Interviewer: How does a minibinder hold a largely helical site where greasy side chains lie among charges of both signs? The target is a protein tyrosine phosphatase from Paenibacillus.

Target sequence: MTIGRKDTLITSRSAAQQRMVPMQGVSNCRDLGGYTGKDGRLVKWGMLYRSAELSELSEQDIKQLHAIGIRTICDLRDRDEISAMPTPALSAVTNINIPLIPADNGPVVRQAYDLGDTNKRAHLDRFGPPDQLLVHLNQAMIQSTQALQAIFKLLLQDHSTPFLFHCTAGKDRTGLIAALILMALGVSKETIMQDYLLTNQYLDTAKIAAKSRSTMQAQADVPEEIMQDIMKAVMEARPEYLNAALDQMLEQYEDIEHYLTQAIGLSAEEIVKLQNKLLS

Starting binder: MAEEIRNLKKLLKAFKDDPDVTEKDKRTLFPEVVLLFYNIIFSGYDPNEEDQENIREILRLFTAILYKPSQ

The predicted pose of the binder on its target:
């Protein structure tokens, strides 16, 4: 694709430059290969991919997914999100929807404002900062053990790789799944956090905002920079979000292996199979 | 969702009409606007015409608050 044609420095590219998968209609797309895992073995390049939603795949993007050889797409979104932004049918690709957020817990919802509050500054202080809602979302997702089991079982199937998983922005649901898979492969928490925060470089917040009808209608009424600041904050990955899930898991189960066996229901043999599949 | 939208609009109107808005007020209101858009984008919410107009007004009010001279 871009190798040898666009960049005379191809031979000097870093692992971070290889990680980005440039797409016309897809944001936040990257290869999870090259990280150091268990026993110093590297996560294989070309096997695990994460991204934002795929509803606007271009013809060139589809050719790129086929050239990569994507076999499985794991869609972590709920039905309403899929209906709003459906993934195109792709030949020779299995697309499986496994919603990570339980149906009765929907997207993050702040508790309703108290209508009786007449002191506007006290009203704000009473509800606290809204970023705690993303902390709580991550904590809830770590408890979605049936969905998590289904995701790991799908990844363990013969011929499931190259495996791409995504949600809408590729940040919260996708970030947790990436973290759990990489932890199962023995990747350090520090490296996992570095990958999680790459969303802040790779996510095209303007493109994702443009797909919301309410956001599109509102953009005409505000300065572009104000809308960009709002969308960046909506889409920002922060360490405390992911750490809320990982710290709760570690507190309850001590390590990833106990979490995978006791909460998720994988056997020790399945964990070794996953490691042999994805570590070089 | 409609009730939360109306309540945020009411709150922002109160701040827009306040001659003593501070930089702390602006920093405190920004996350509330962010949460609204987070929920719109990630809930699959399809607002009716009234809610759409209220969302547009929320952004107009917030923009006006941001441009107020600070105390």
């Amino acid at each position: 694709m871009t190798i040898g044609r666009k960049d005379t420095l191809i031979t000097s590219r870093s692992a971070a430059q290889q990680r980005m998968v440039p797409m016309q209609g897809v944001s936040n797309c990257r290869d999870l290969g090259g990280y150091t895992g268990k026993d110093g073995r590297l996560v294989k390049w070309g096997m695990l991919y994460r991204s934002a939603e795929l509803s606007e795949l271009s013809e060139q993007d589809i050719k790129q997914l086929h050239a990569i050889g994507i076999r499985t797409i794991c869609d972590l979104r709920d039905r309403d999100e899929i209906s709003a932004m459906p993934t195109p049918a792709l030949s020779a690709v299995t697309n499986i929807n496994i919603p990570l957020i339980p149906a009765d817990n929907g997207p993050v919802v702040r508790q309703a404002y108290d209508l009786g509050d007449t002191n506007k500054r006290a009203h704000l202080d009473r509800f606290g900062p809204p970023d705690q809602l993303l902390v709580h979302l991550n904590q809830a997702m770590i408890q979605s053990t049936q969905a998590l089991q289904a995701i790991f079982k799908l990844l363990l199937q013969d011929h499931s790789t190259p495996f791409l998983f995504h949600c809408t922005a590729g940040k919260d649901r996708t970030g947790l799944i990436a973290a759990l898979i990489l932890m199962a492969l023995g990747v350090s928490k520090e490296t996992i956090m570095q990958d999680y925060l790459l969303t802040n470089q790779y996510l095209d917040t303007a493109k994702i905002a443009a797909k919301s009808r309410s956001t599109m209608q509102a953009q005409a009424d505000v300065p572009e920079e104000i809308m960009q600041d709002i969308m960046k904050a909506v889409m920002e990955a922060r360490p405390e979000y992911l750490n809320a899930a990982l710290d709760q898991m570690l507190e309850q189960y001590e390590d990833i292996e106990h979490y995978l066996t006791q909460a998720i229901g994988l056997s020790a043999e399945e964990i070794v199979k996953l490691q042999n599949k994805l570590l070089s | 969702m409609a009730e939360e939208i109306r309540n945020l609009k009411k709150l922002l109107k109160a701040f827009k009409d306040d001659p003593d808005v501070t930089e702390k007020d602006k920093r405190t209101l920004f996350p509330e606007v962010v949460l609204l858009f987070y929920n719109i984008i990630f809930s699959g919410y399809d607002p009716n015409e009234e809610d759409q107009e209220n969302i547009r007004e929320i952004l107009r009010l917030f923009t006006a608050i941001l441009y107020k001279p600070s105390q």

Designer: It has to cover the nonpolar patches without stranding charges. Every structure and outcome here comes from computation, with no assay behind it. The binder has 71 residues, so higher residue numbers belong to the target.

Interviewer: What does D18E/F30M/L35V/L59A do?

Designer: The modelled interface deteriorates sharply. Loop residue Asp18 pairs with target Lys120 and Arg121, whereas Glu reaches only Lys120. Met30 in helix 2 and Ala59 in helix 3 give up most of their predecessors' packing, around Ile230 and Val222 respectively. Val35 gains neighbours, but no single replacement can be blamed.

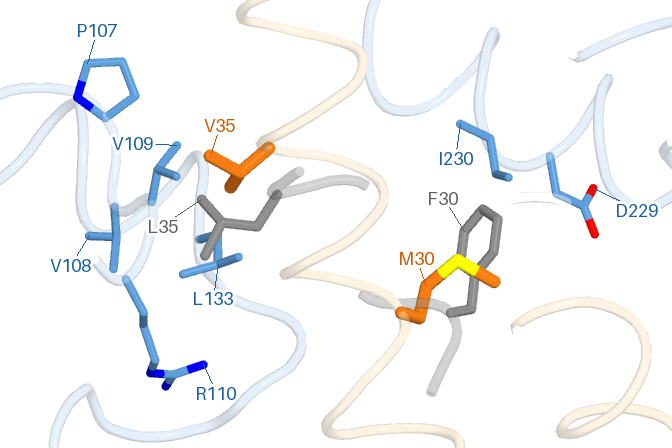
L35V and F30M near target Val109, Leu133 and Ile230, with old side chains gray, new ones orange and target residues blue. Only one of the repeated predictions is pictured each time, with dashes for its possible hydrogen bonds; the description keeps to bonds found in a majority of the models.

Interviewer: And T28Y/P31N, in helix 2?

Designer: It scores above the start and becomes the running best. Tyr28 keeps threonine's contact with Leu124 and adds Pro129, while Asn31 lies against Pro130 as proline does. The ring's reach or the removal of a helix-straining proline could help.

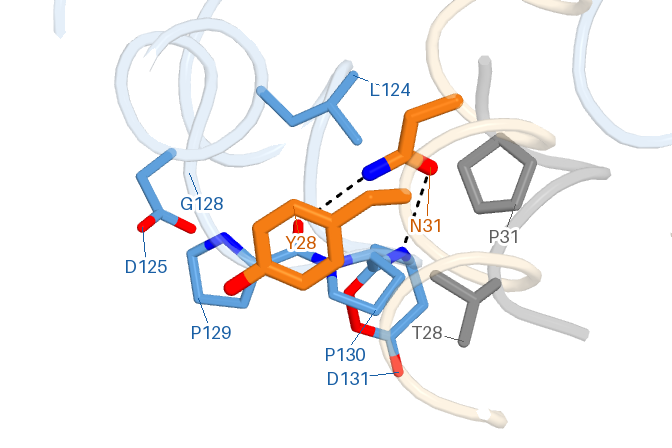
T28Y and P31N beside target Leu124, Pro129 and Pro130.

Interviewer: What about L59W?

Designer: That scores below the running best. Leu59 rests on Ala218 and Val222; Trp contacts Val222, Met227 and Ile230. Binder Phe37 loses those last two partners, so the indole may be crowding it out.

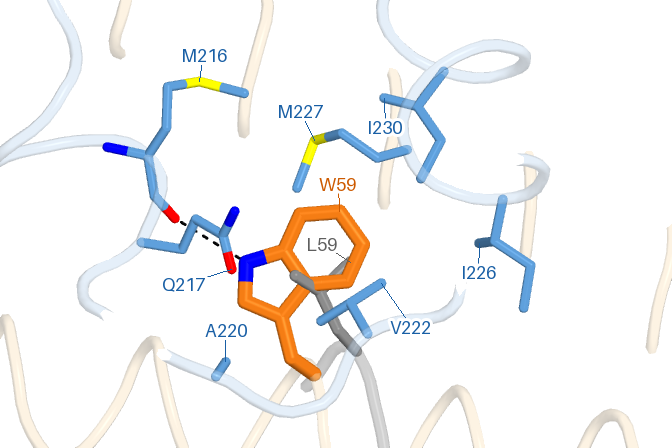
L59W among target Val222, Met227 and Ile230.

Interviewer: How does D18N fare?

Designer: The modelled interface deteriorates. Asn has nearly the shape of Asp but no charge, and both salt bridges, to Lys120 and Arg121, disappear. This basic patch appears to want a carboxylate.

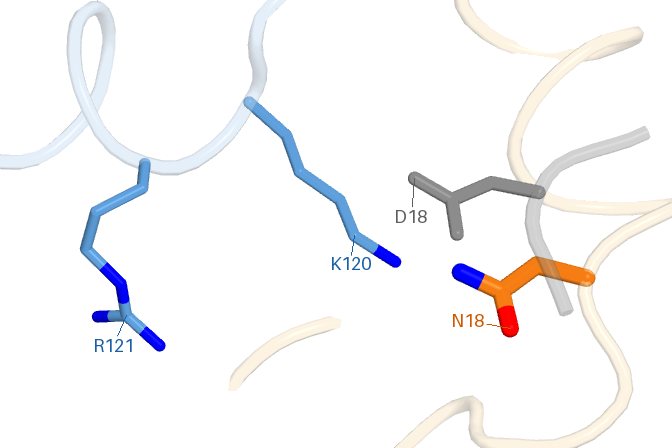
D18N facing target Lys120 and Arg121.

Interviewer: What comes of E32L/L66Q?

Designer: No real change, so it is not kept. In helix 2, Glu32 bridges to Arg110 and touches Leu124; Leu instead lies against Tyr113, with a backbone hydrogen bond. In helix 3, Gln66 loses leucine's hold on Ile226. A gain and a loss may cancel.

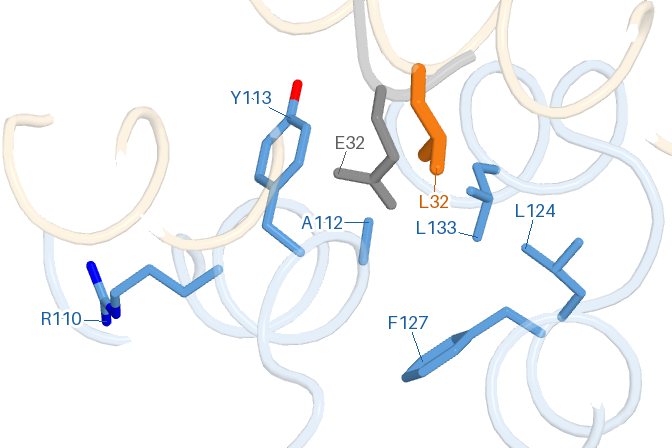
E32L near target Arg110, Tyr113 and Leu124.

Interviewer: And E32V alone?

Designer: The modelled interface improves, making this the running best. Val32 gives up the salt bridge and settles against Tyr113, which binder Glu4, Leu8 and Leu35 now contact too. A nonpolar side chain here seems to let helices 1 and 2 gather around that ring.

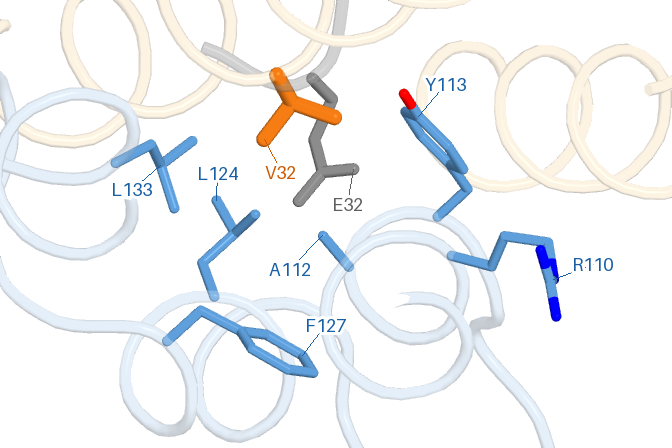
E32V beside target Tyr113 and Arg110.

Interviewer: What of D46E, in the loop after helix 2?

Designer: It scores level, and Asp stays. Its hydrogen bond to Ser214 fades to a glancing contact with the longer Glu, suggesting that bond matters little.

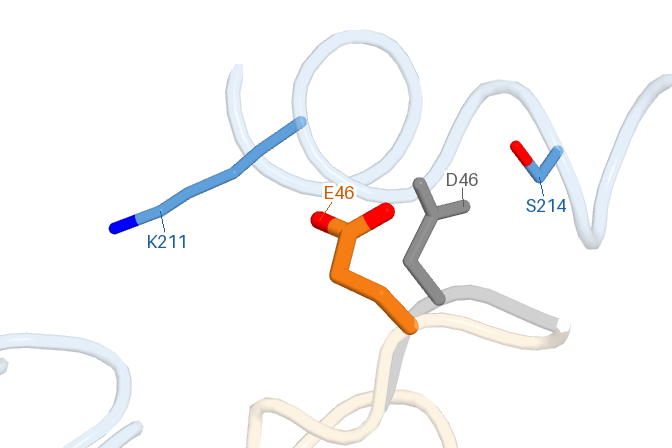
D46E near target Lys211 and Ser214.

Interviewer: Take Y28F/V34I/F42L/P47A.

Designer: This variant scores below the running best. Phe42, late in helix 2, touches Thr168, Ala169, Ile208, Val234 and Met235; Leu retains only Thr168. Ile34 loses Ile230 and Val234 while gaining Leu134, Phe28 shifts toward Phe127, and Ala47 withdraws from Ser214. The underfilled pocket at 42 is a plausible cause, though not isolated.

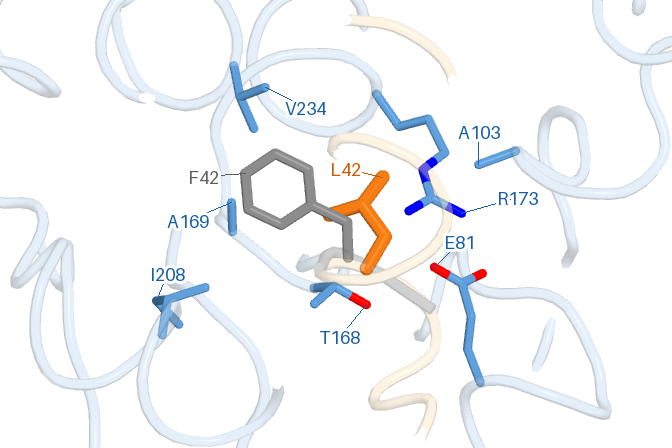
F42L near target Thr168, Ala169, Ile208 and Val234.

Interviewer: What happens with N31A/F42Y?

Designer: The modelled interface holds steady, and neither is kept. Ala31, like Asn, touches Leu133. Tyr42 loses Ile208 and Met235 but keeps its other partners and hydrogen-bonds to the Val234 backbone. Either aromatic ring seems to fit.

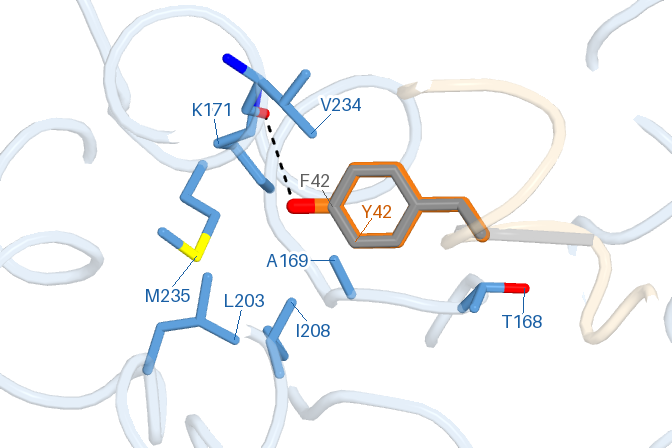
F42Y near target Thr168, Ala169 and Val234.

Interviewer: And L11I/A14R/K24Q/F37A?

Designer: The modelled interface deteriorates. In helix 1, Ile11 loses Lys120, though Arg14 gains a hydrogen bond to the Gly116 backbone. In helix 2, Gln24 forfeits the salt bridge to Asp125, and Ala37 cannot fill the space Phe occupies against Thr215, Met227 and Ile230. Any of these losses could contribute.

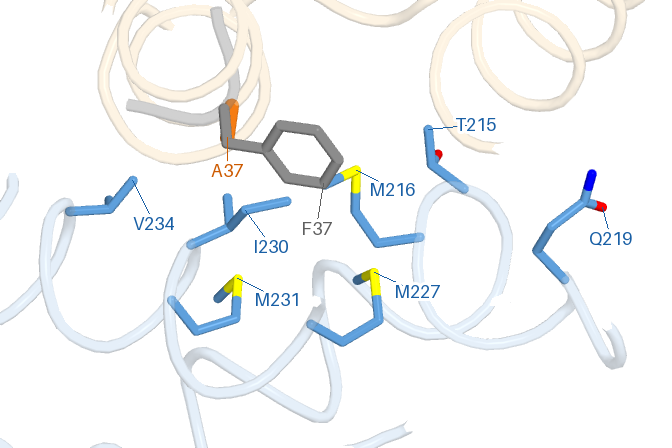
F37A opposite target Thr215, Met227 and Ile230.

Interviewer: How about F37L/F62V?

Designer: It scores below the running best. Leu37 only grazes the surface that Phe covers, and Val62 in helix 3 loses phenylalanine's contact with Ile226. Both remain hydrophobic, so lost reach is the likely problem.

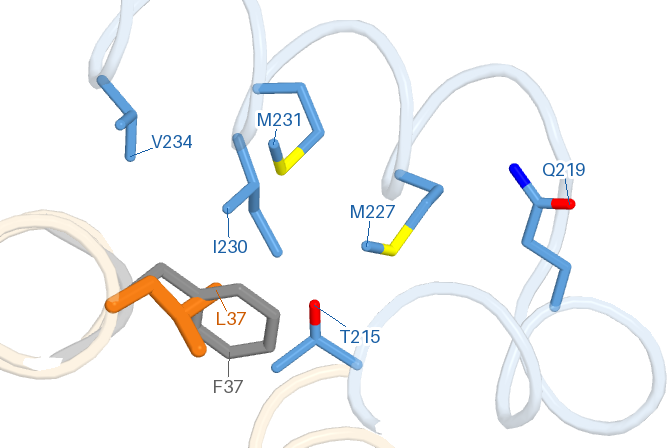
F37L near target Thr215, Ile230 and Val234.

Interviewer: What does E4W/V32D/Y38E/P47Y bring?

Designer: A score far below the running best. Trp4 in helix 1 loses a salt bridge to Arg110, and Tyr47 leaves Ser214. Asp32 hydrogen-bonds to Tyr113 where Val packs. Tyr38 in helix 2 touches Leu134 and Val234 and hydrogen-bonds to Asp172; Glu keeps only Val234. Charges in greasy surroundings, one near an aspartate, may be costly.

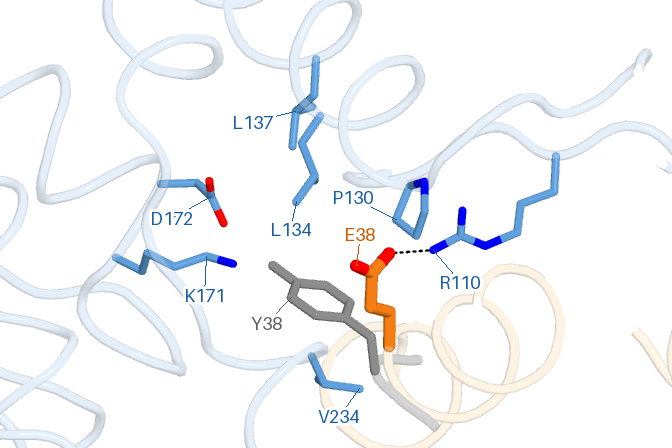
Y38E near target Leu134, Asp172 and Val234.

Interviewer: And Y38Q by itself?

Designer: The modelled interface is essentially unchanged, so Tyr stays. Gln also keeps only Val234, so losing the ring and its hydrogen bond is tolerable. The previous drop more likely involves the negative charge or the accompanying replacements.

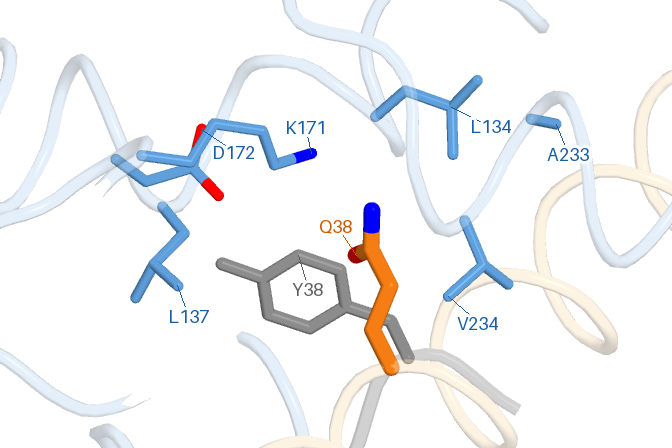
Y38Q near target Leu134, Asp172 and Val234.

Interviewer: What about V32L/N39Q/S43L/L66F?

Designer: The modelled interface improves, and all four enter the running best. Leu32 extends valine's Tyr113 contact to Ala112 and Leu133. Gln39 rests on Val109, which Asn only brushes. Leu43, like Ser, makes little contact, and Phe66 takes over leucine's place on Ile226. Broader packing may explain the gain, but credit cannot be divided.

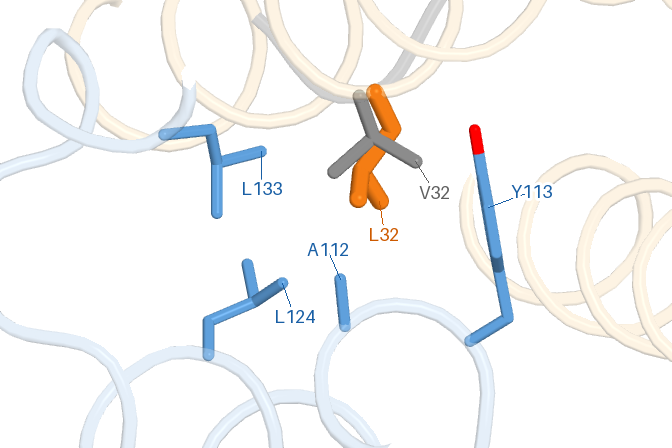
V32L among target Ala112, Tyr113 and Leu133.

Interviewer: And I40N, in helix 2?

Designer: It scores about level and is not kept. Ile scarcely meets Ser212 and Thr215, while Asn hydrogen-bonds to both and touches Met216. The new contacts do not explain the flat result.

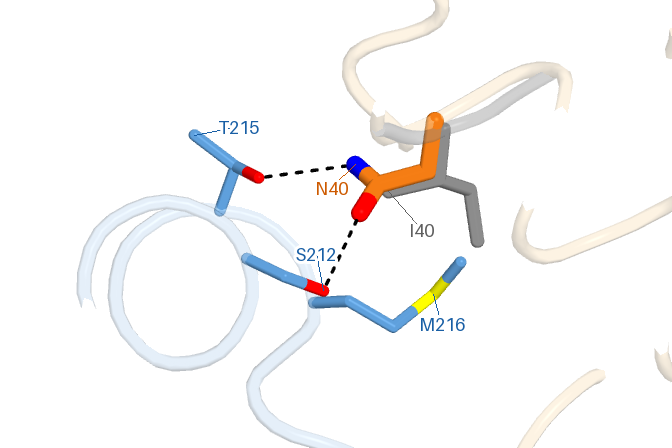
I40N beside target Ser212, Thr215 and Met216.

Interviewer: Which design comes out best?

Designer: The one carrying T28Y/P31N/E32L/N39Q/S43L/L66F relative to the start. It scores far above the starting binder, with a confidently predicted interface.

Final binder: MAEEIRNLKKLLKAFKDDPDVTEKDKRYLFNLVVLLFYQIIFLGYDPNEEDQENIREILRLFTAIFYKPSQ

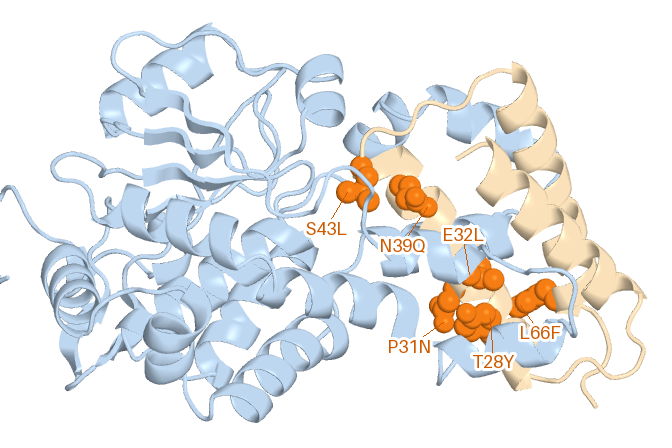
The final complex, with the target pale blue, the binder pale orange and side chains that differ from the start as orange spheres.

Interviewer: What does this target want from a binder?

Designer: The predictions favor a largely nonpolar face on helix 2: Val or Leu at 32 against target Tyr113, Phe37 against Met227 and Ile230, and an aromatic ring at 42 near Ala169 and Val234. Tyr28, Phe30, Phe62 and Phe66 extend the packing, though their support comes from combined replacements. Asp18 supplies the charge for Lys120 and Arg121, and Leu suits 59. Positions 38, 40 and 46 tolerate the polar alternatives Gln, Asn and Glu, respectively.

The predictions argue against neutralizing Asp18 or putting Trp at 59 and, less directly, against shrinking the phenylalanines or placing acids at 32 and 38.